# Residue replacements in a minibinder against an Armatimonadota nucleotidyltransferase domain

The target is a nucleotidyltransferase domain-containing protein from an Armatimonadota bacterium.

Target sequence: MEMRRFSLSPEQKQQVKAQIQHLLESREEVLFAYLHGSFLLDVPFEDIDIAVYLREDMVSNGEWLKTAFRLADTIEGRLGLPVDVQVLNTAPRGVQFTGSAGELLCSRDEEFRCRFVERLWLEIMDFDYHARQMLKEALQG

Starting binder sequence: RRRNYLDRLKRRFKRNVNDFFSIFLLSKEKNPDFDEVDDFFVEMLVEQLDYFDENLKEVLKLE

Folding the sequences together gives this model.
């Protein structure tokens, strides 16, 4: 599959971000969401990467991936730009890290979100001291 | 429809792994003699592969 790249001005990116924020804020199932990936950088991007944490009681039959795809389709349809949505609820630690290291788009429960991020740091700190120091240096760059 | 989802999953996996390797390579550049970091990163890479496998199985069930 051929990968197309897009270039937007800072003003255009801000408008796109505002549209995503507005759309996600209307979705009760989205507890919080981050923007991450190359869209945040001053380079052409292939898609807009969004990491979401969903309310578990609003995800039918544990269909996390299907729910993420439907949400991505909705956002992509509104924007006319490719979108990828990853669900943090079931993602591995590495994805939870890189996703939540991005830019916060919205949050319905700041106390829970902060505990989620704190839990990630605590899980890494339970690893031996030297490995934890290397990860802190890598993530601070 | 299945093909579109599969392409999305492949792109996601490639991005997730590349992000992870970037962190790993930066860590090794700063600490080239510390081999215990390799075991930690291998564990997290295995978690990424398991995640991809589970998502792939789910995509193959979609129509």

All structures and changes in binding described here are computed predictions, and none has been checked by experiment.

## Phenylalanine in place of Asn16, valine in place of Tyr51

The model suggests that these two binder replacements leave affinity far lower than in the starting design, the first baseline. Asn16 originally hydrogen-bonds to target Gln86 and touches Val95, while binder Tyr51 rests on target Ala91 and Pro92. The variant cannot be placed reliably on the target. Phenylalanine cannot keep the hydrogen bond and valine has less reach, so either could be responsible.

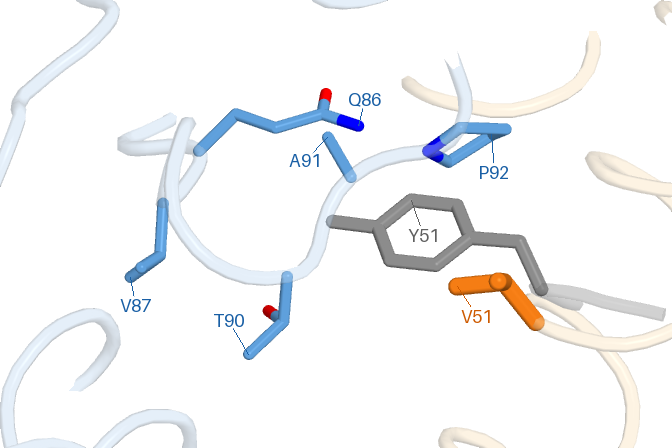
Valine (orange) in place of binder Tyr51 (gray), with target Gln86, Ala91 and Pro92 in blue. The close-ups each come from a single predicted structure, whose polar contacts are dashed; the text follows the consensus of the predictions, so the two can differ.

## Isoleucine in place of Phe34, alanine in place of Leu62

Predicted affinity for this design goes down. In the baseline, Phe34 only grazes target Asp128 and Ala131, and the loop residue Leu62 lies against target Lys66. The new arrangement is uncertain, but alanine may be too short to preserve that packing.

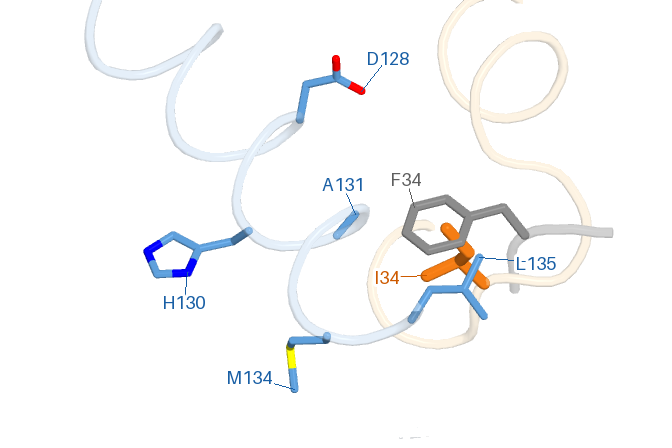
Isoleucine in place of Phe34, with target Asp128, Ala131 and Met134.

## Glutamate in place of Met44

The computed effect of this second-helix replacement is about neutral. Methionine packs against target Arg93, whereas glutamate touches target Gly94 and hydrogen-bonds to its backbone. Binder Glu47 and Gln48 also reach target Pro92, and binder Tyr51 bonds to the backbone of target Val87. These gains may only offset the lost packing, and Met44 stays.

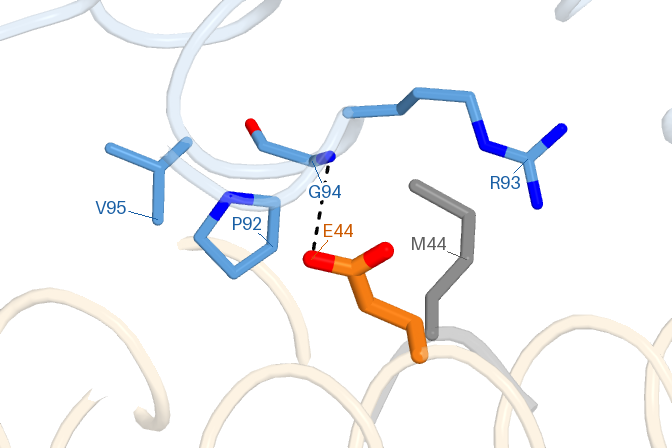
Glutamate in place of Met44, with target Pro92, Arg93 and Gly94.

## Methionine in place of Phe41, isoleucine in place of Val59

With both second-helix replacements, the binder is predicted to bind more loosely. Phe41 has no stable target contact, while Val59 meets target Phe69. No dependable complex emerges. Crowding at Phe69 and altered packing within the binder are both possible causes.

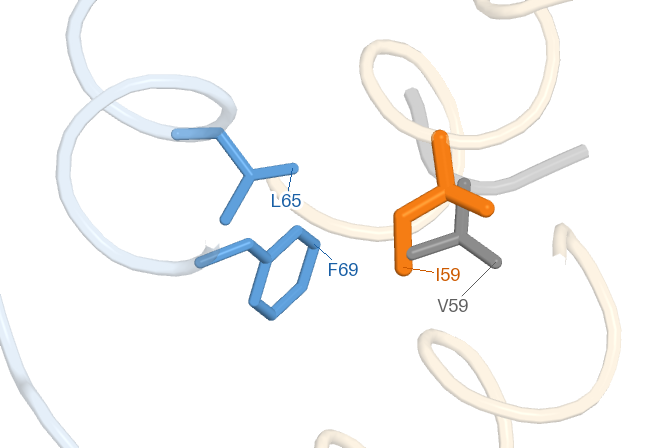
Isoleucine in place of Val59, with target Leu65 and Phe69.

## Tyrosine in place of Asp19, leucine in place of Met44

The model suggests that this pair leaves affinity far lower than before. Asp19, on the first helix, sits against target Thr98, and binder Met44 against target Arg93. The variant's position is unresolved. A bulky ring may not fit beside Thr98, though its effect cannot be separated from the leucine's.

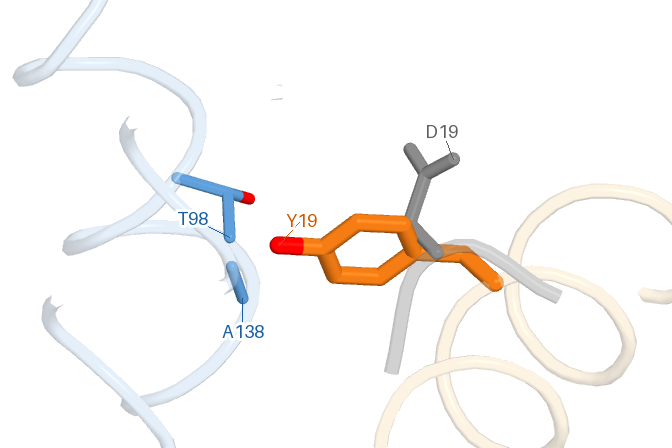
Tyrosine in place of Asp19, with target Thr98 and Ala138.

## Glycine in place of Asn31

Predicted affinity for the glycine variant falls. Neither residue at this loop position touches the target consistently, so contacts do not explain the loss. Glycine may make the link between the helices too flexible.

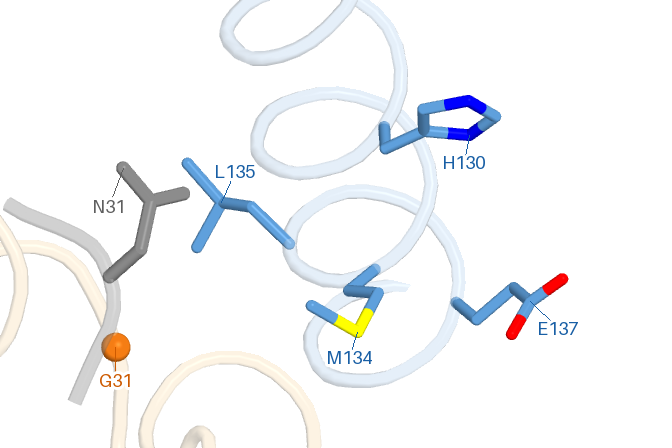
Glycine in place of Asn31, with target His130, Met134 and Leu135.

## Tryptophan in place of Phe34, leucine in place of Tyr51

The modelled effect of this pair on binding is a large reduction, and no clear binding mode remains. Tryptophan adds bulk where Phe34 brushes target Asp128 and Ala131, and leucine removes the ring lying on target Ala91 and Pro92. Either might unseat the second helix.

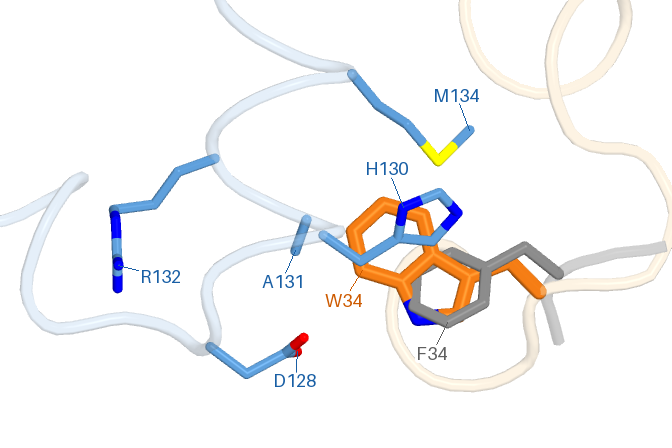
Tryptophan in place of Phe34, overlaid on the earlier design's pose, with target Asp128, Ala131 and Met134.

## Threonine in place of Asn16, serine in place of Glu47

With these replacements, the binder is expected to bind far more loosely. Its new contacts are uncertain. Serine cannot reproduce the salt bridge from Glu47 to target Arg93, and threonine may not reach target Gln86 as Asn16 does, so each helix plausibly loses a polar anchor.

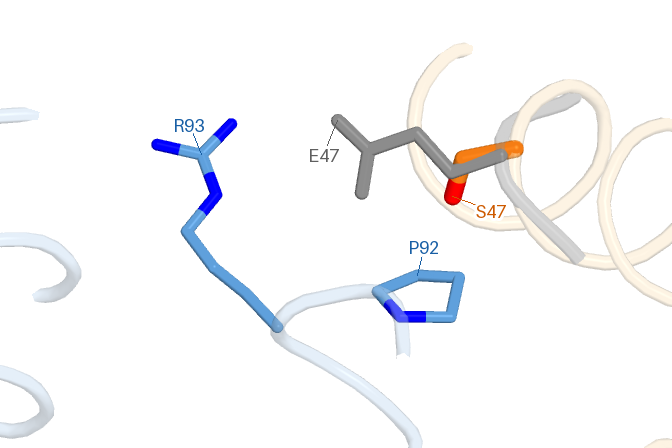
Serine in place of Glu47, with target Pro92 and Arg93.

## Alanine in place of Leu62

The model suggests that this replacement alone lowers affinity. Leucine packs against target Lys66, whereas the alanine variant has no well-defined placement. This could account for the earlier loss alongside Ile34, and it implies that position 62 needs a substantial side chain.

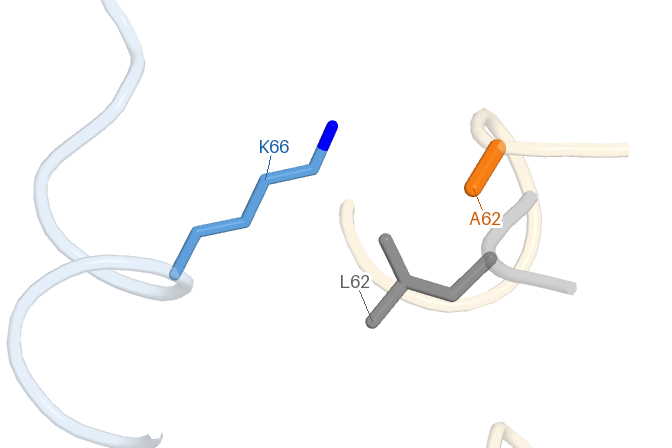
Alanine in place of Leu62, with target Lys66.

## Glutamine in place of Asn55

Predicted affinity for the glutamine variant goes up. Both amides lie against target Leu65 from the second helix, so no new partner explains the gain. The extra methylene may fit the leucine better. This design replaces the starting sequence as the baseline.

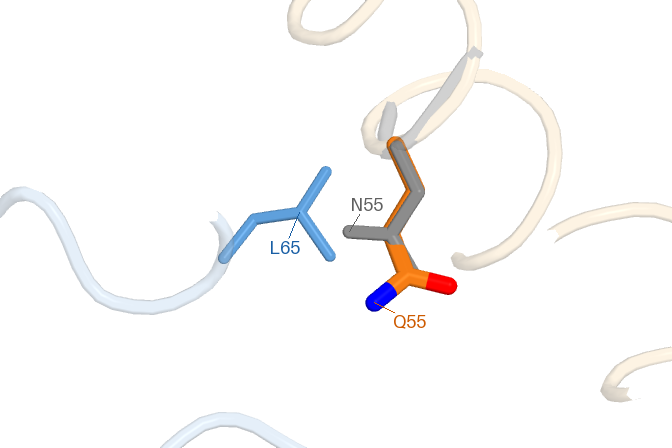
Glutamine in place of Asn55, with target Leu65.

## Arginine in place of Phe40, tryptophan in place of Leu62

Judged against the baseline, the computed effect of this pair is an improvement. Leu62 by now touches target Lys66 and Phe69, and tryptophan extends that coverage to target Leu65. Binder Arg40 keeps the contact with target Phe127 but brings a like charge near target Arg93. The broad indole seems the likelier source of the gain, although it is not tested alone. Both replacements are carried forward.

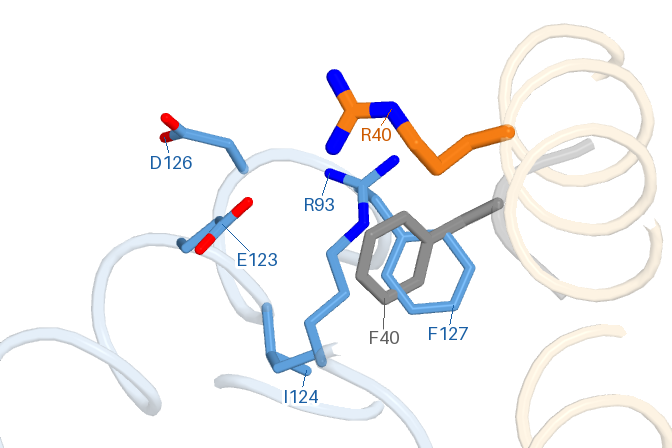
Arginine in place of Phe40, with target Arg93, Glu123 and Phe127.

## Aspartate in place of Arg8, phenylalanine in place of Asn16

With these first-helix replacements, the binder is predicted to bind far more weakly and finds no convincing orientation. Arg8 lies on target Phe69 and forms a salt bridge with target Asp73, which aspartate would probably repel. Phenylalanine again forfeits the hydrogen bond to target Gln86, so both may contribute.

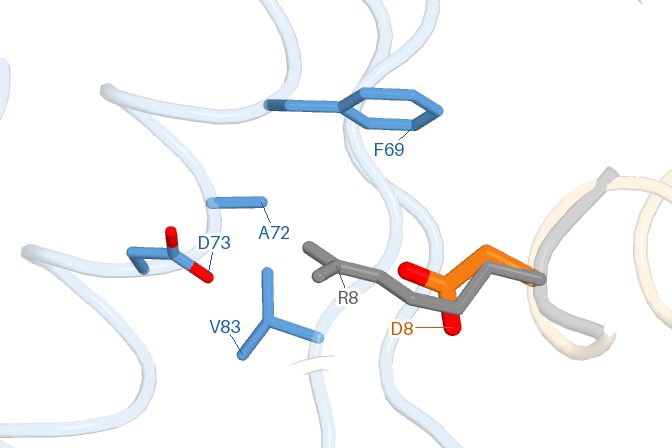
Aspartate in place of Arg8, with target Phe69 and Asp73.

## Lysine in place of Met44, glutamine in place of Glu47

The model suggests that this pair leaves affinity far below the baseline. Met44 packs against target Arg93 and Ile124, but lysine holds no lasting contact. Gln47 only skims target Pro92 and Arg93, and the salt bridges from binder Glu47 and Glu43 to Arg93 disappear. Making this face more positive probably works against the target arginine.

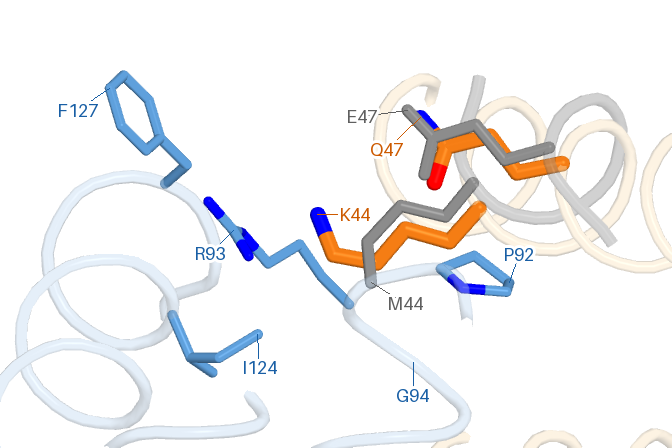
Lysine in place of Met44 and glutamine in place of Glu47, with target Pro92, Arg93 and Ile124.

## Methionine in place of Lys30, leucine in place of Arg40

Predicted affinity for this design stays about the same. Position 30 makes no persistent contact either way. Leu40 still meets target Phe127 and removes the like charge near target Arg93, which suggests that packing matters more than charge here. Neither replacement is kept.

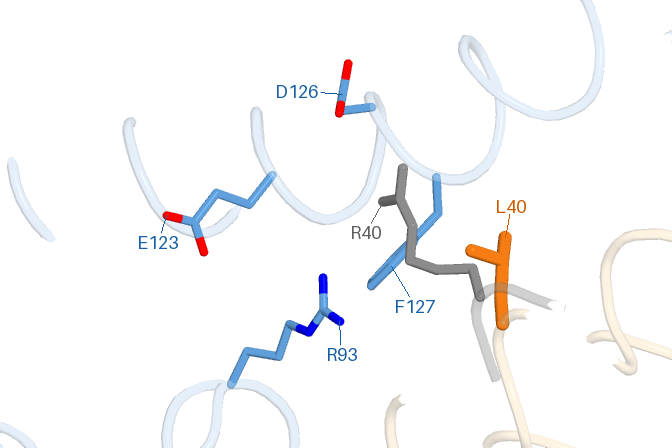
Leucine in place of Arg40, with target Arg93 and Phe127.

## Glutamate in place of Leu9

The modelled effect of this first-helix replacement is a reduction in binding. Both side chains touch target Phe69, but a carboxylate is probably a poorer partner for the nonpolar ring because it is costly to remove from water. Leu9 stays.

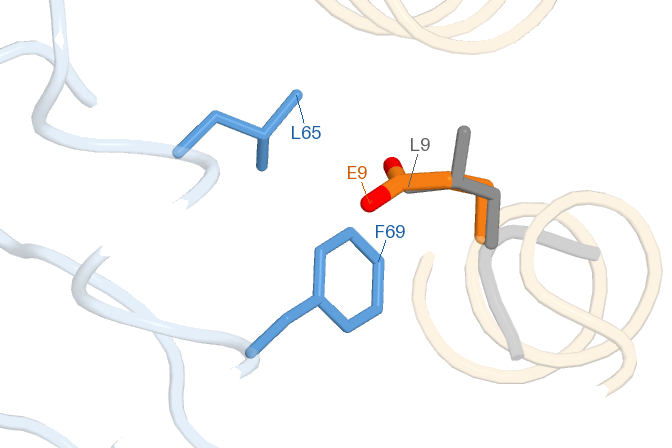
Glutamate in place of Leu9, with target Leu65 and Phe69.

## Aspartate in place of Tyr51

With aspartate here, the binder is expected to bind much as before. Asp51 keeps target Pro92 but loses Ala91. In possible compensation, binder Gln48 reaches target Pro92 and Val95, and binder Arg15 pairs with target Asp47. The ring thus appears dispensable in this background, although the baseline retains it.

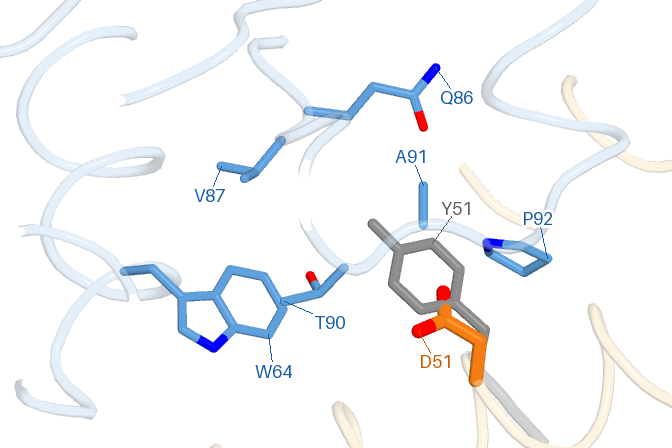
Aspartate in place of Tyr51, with target Trp64, Ala91 and Pro92.

## Leucine in place of both Phe20 and Ser27

The model suggests that these first-helix replacements raise affinity. Position 20 gives up a marginal contact with target Gly94, while Leu27 reaches target Phe127, which serine does not. Binder Tyr51 gains packing on target Trp64 and a hydrogen bond to Gln86, and binder Arg15 gains a salt bridge to target Asp47. Covering Phe127 is a plausible benefit, but neither leucine is tested alone. Both join the baseline.

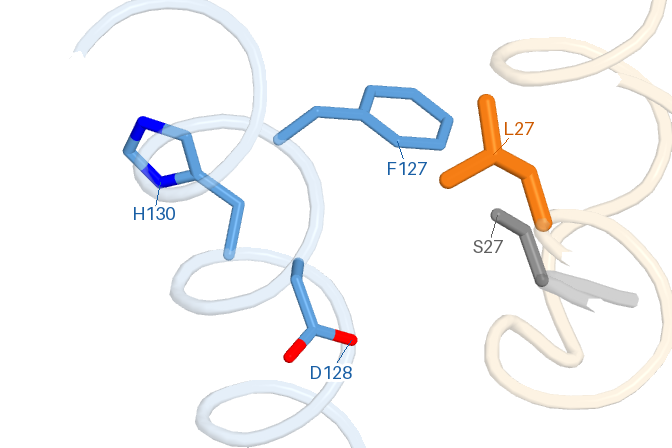
Leucine in place of Ser27, with target Phe127, Asp128 and His130.

## Leucine in place of Tyr5, phenylalanine in place of Met44

Predicted affinity for this design is essentially unchanged. Position 5 still rests on target Phe69 and position 44 on target Arg93, so the new side chains appear to do the same jobs. Added contacts from binder Phe34 to target Met134 and binder Gln48 to target Pro92 bring no clear benefit, and the baseline stands.

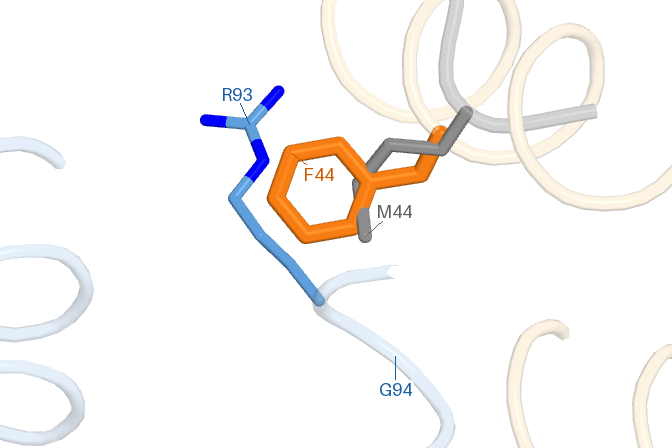
Phenylalanine in place of Met44, with target Arg93 and Gly94.

## The final design and what the predictions favor

The best design carries leucine in place of Phe20 and Ser27, arginine in place of Phe40, glutamine in place of Asn55 and tryptophan in place of Leu62. Its predicted binding is far better than the starting design's, and its interface is modelled with confidence.

Final binder sequence: RRRNYLDRLKRRFKRNVNDLFSIFLLLKEKNPDFDEVDDRFVEMLVEQLDYFDEQLKEVLKWE

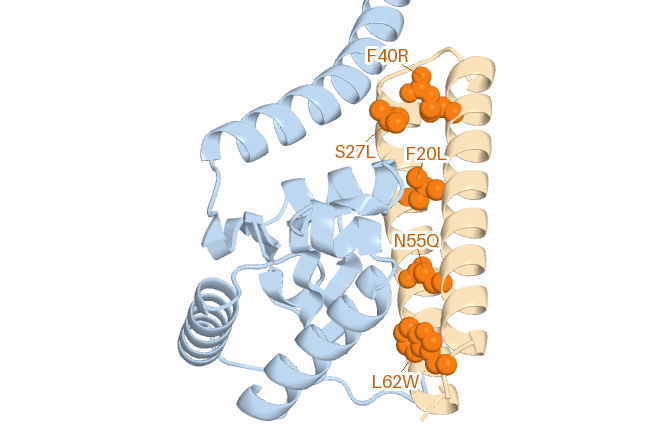
The final complex, with the target pale blue, the binder pale orange and side chains that differ from the start as orange spheres.

The predictions favor nonpolar cover for two target patches. Around target Leu65, Lys66 and Phe69, they prefer leucine to glutamate at binder position 9, glutamine to asparagine at 55, and a large side chain at 62. Target Phe127 is covered by binder Leu27, Val37 and Arg40, with leucine also tolerated at 40.

Elsewhere they favor complementary polar groups. Binder Arg8, Arg12 and Arg15 face target Asp47, Asp49, Asp73 and Asp84, although Arg12 and Arg15 are never varied. Binder Asn16 hydrogen-bonds to target Gln86, and binder Glu43 and Glu47 pair with target Arg93.

Single replacements argue against alanine at binder position 62, glutamate at 9 and glycine at 31. Paired replacements argue, with less certainty about the cause, against replacing Asn16, reversing the charge of Arg8, or making the binder more positive at positions 44 and 47.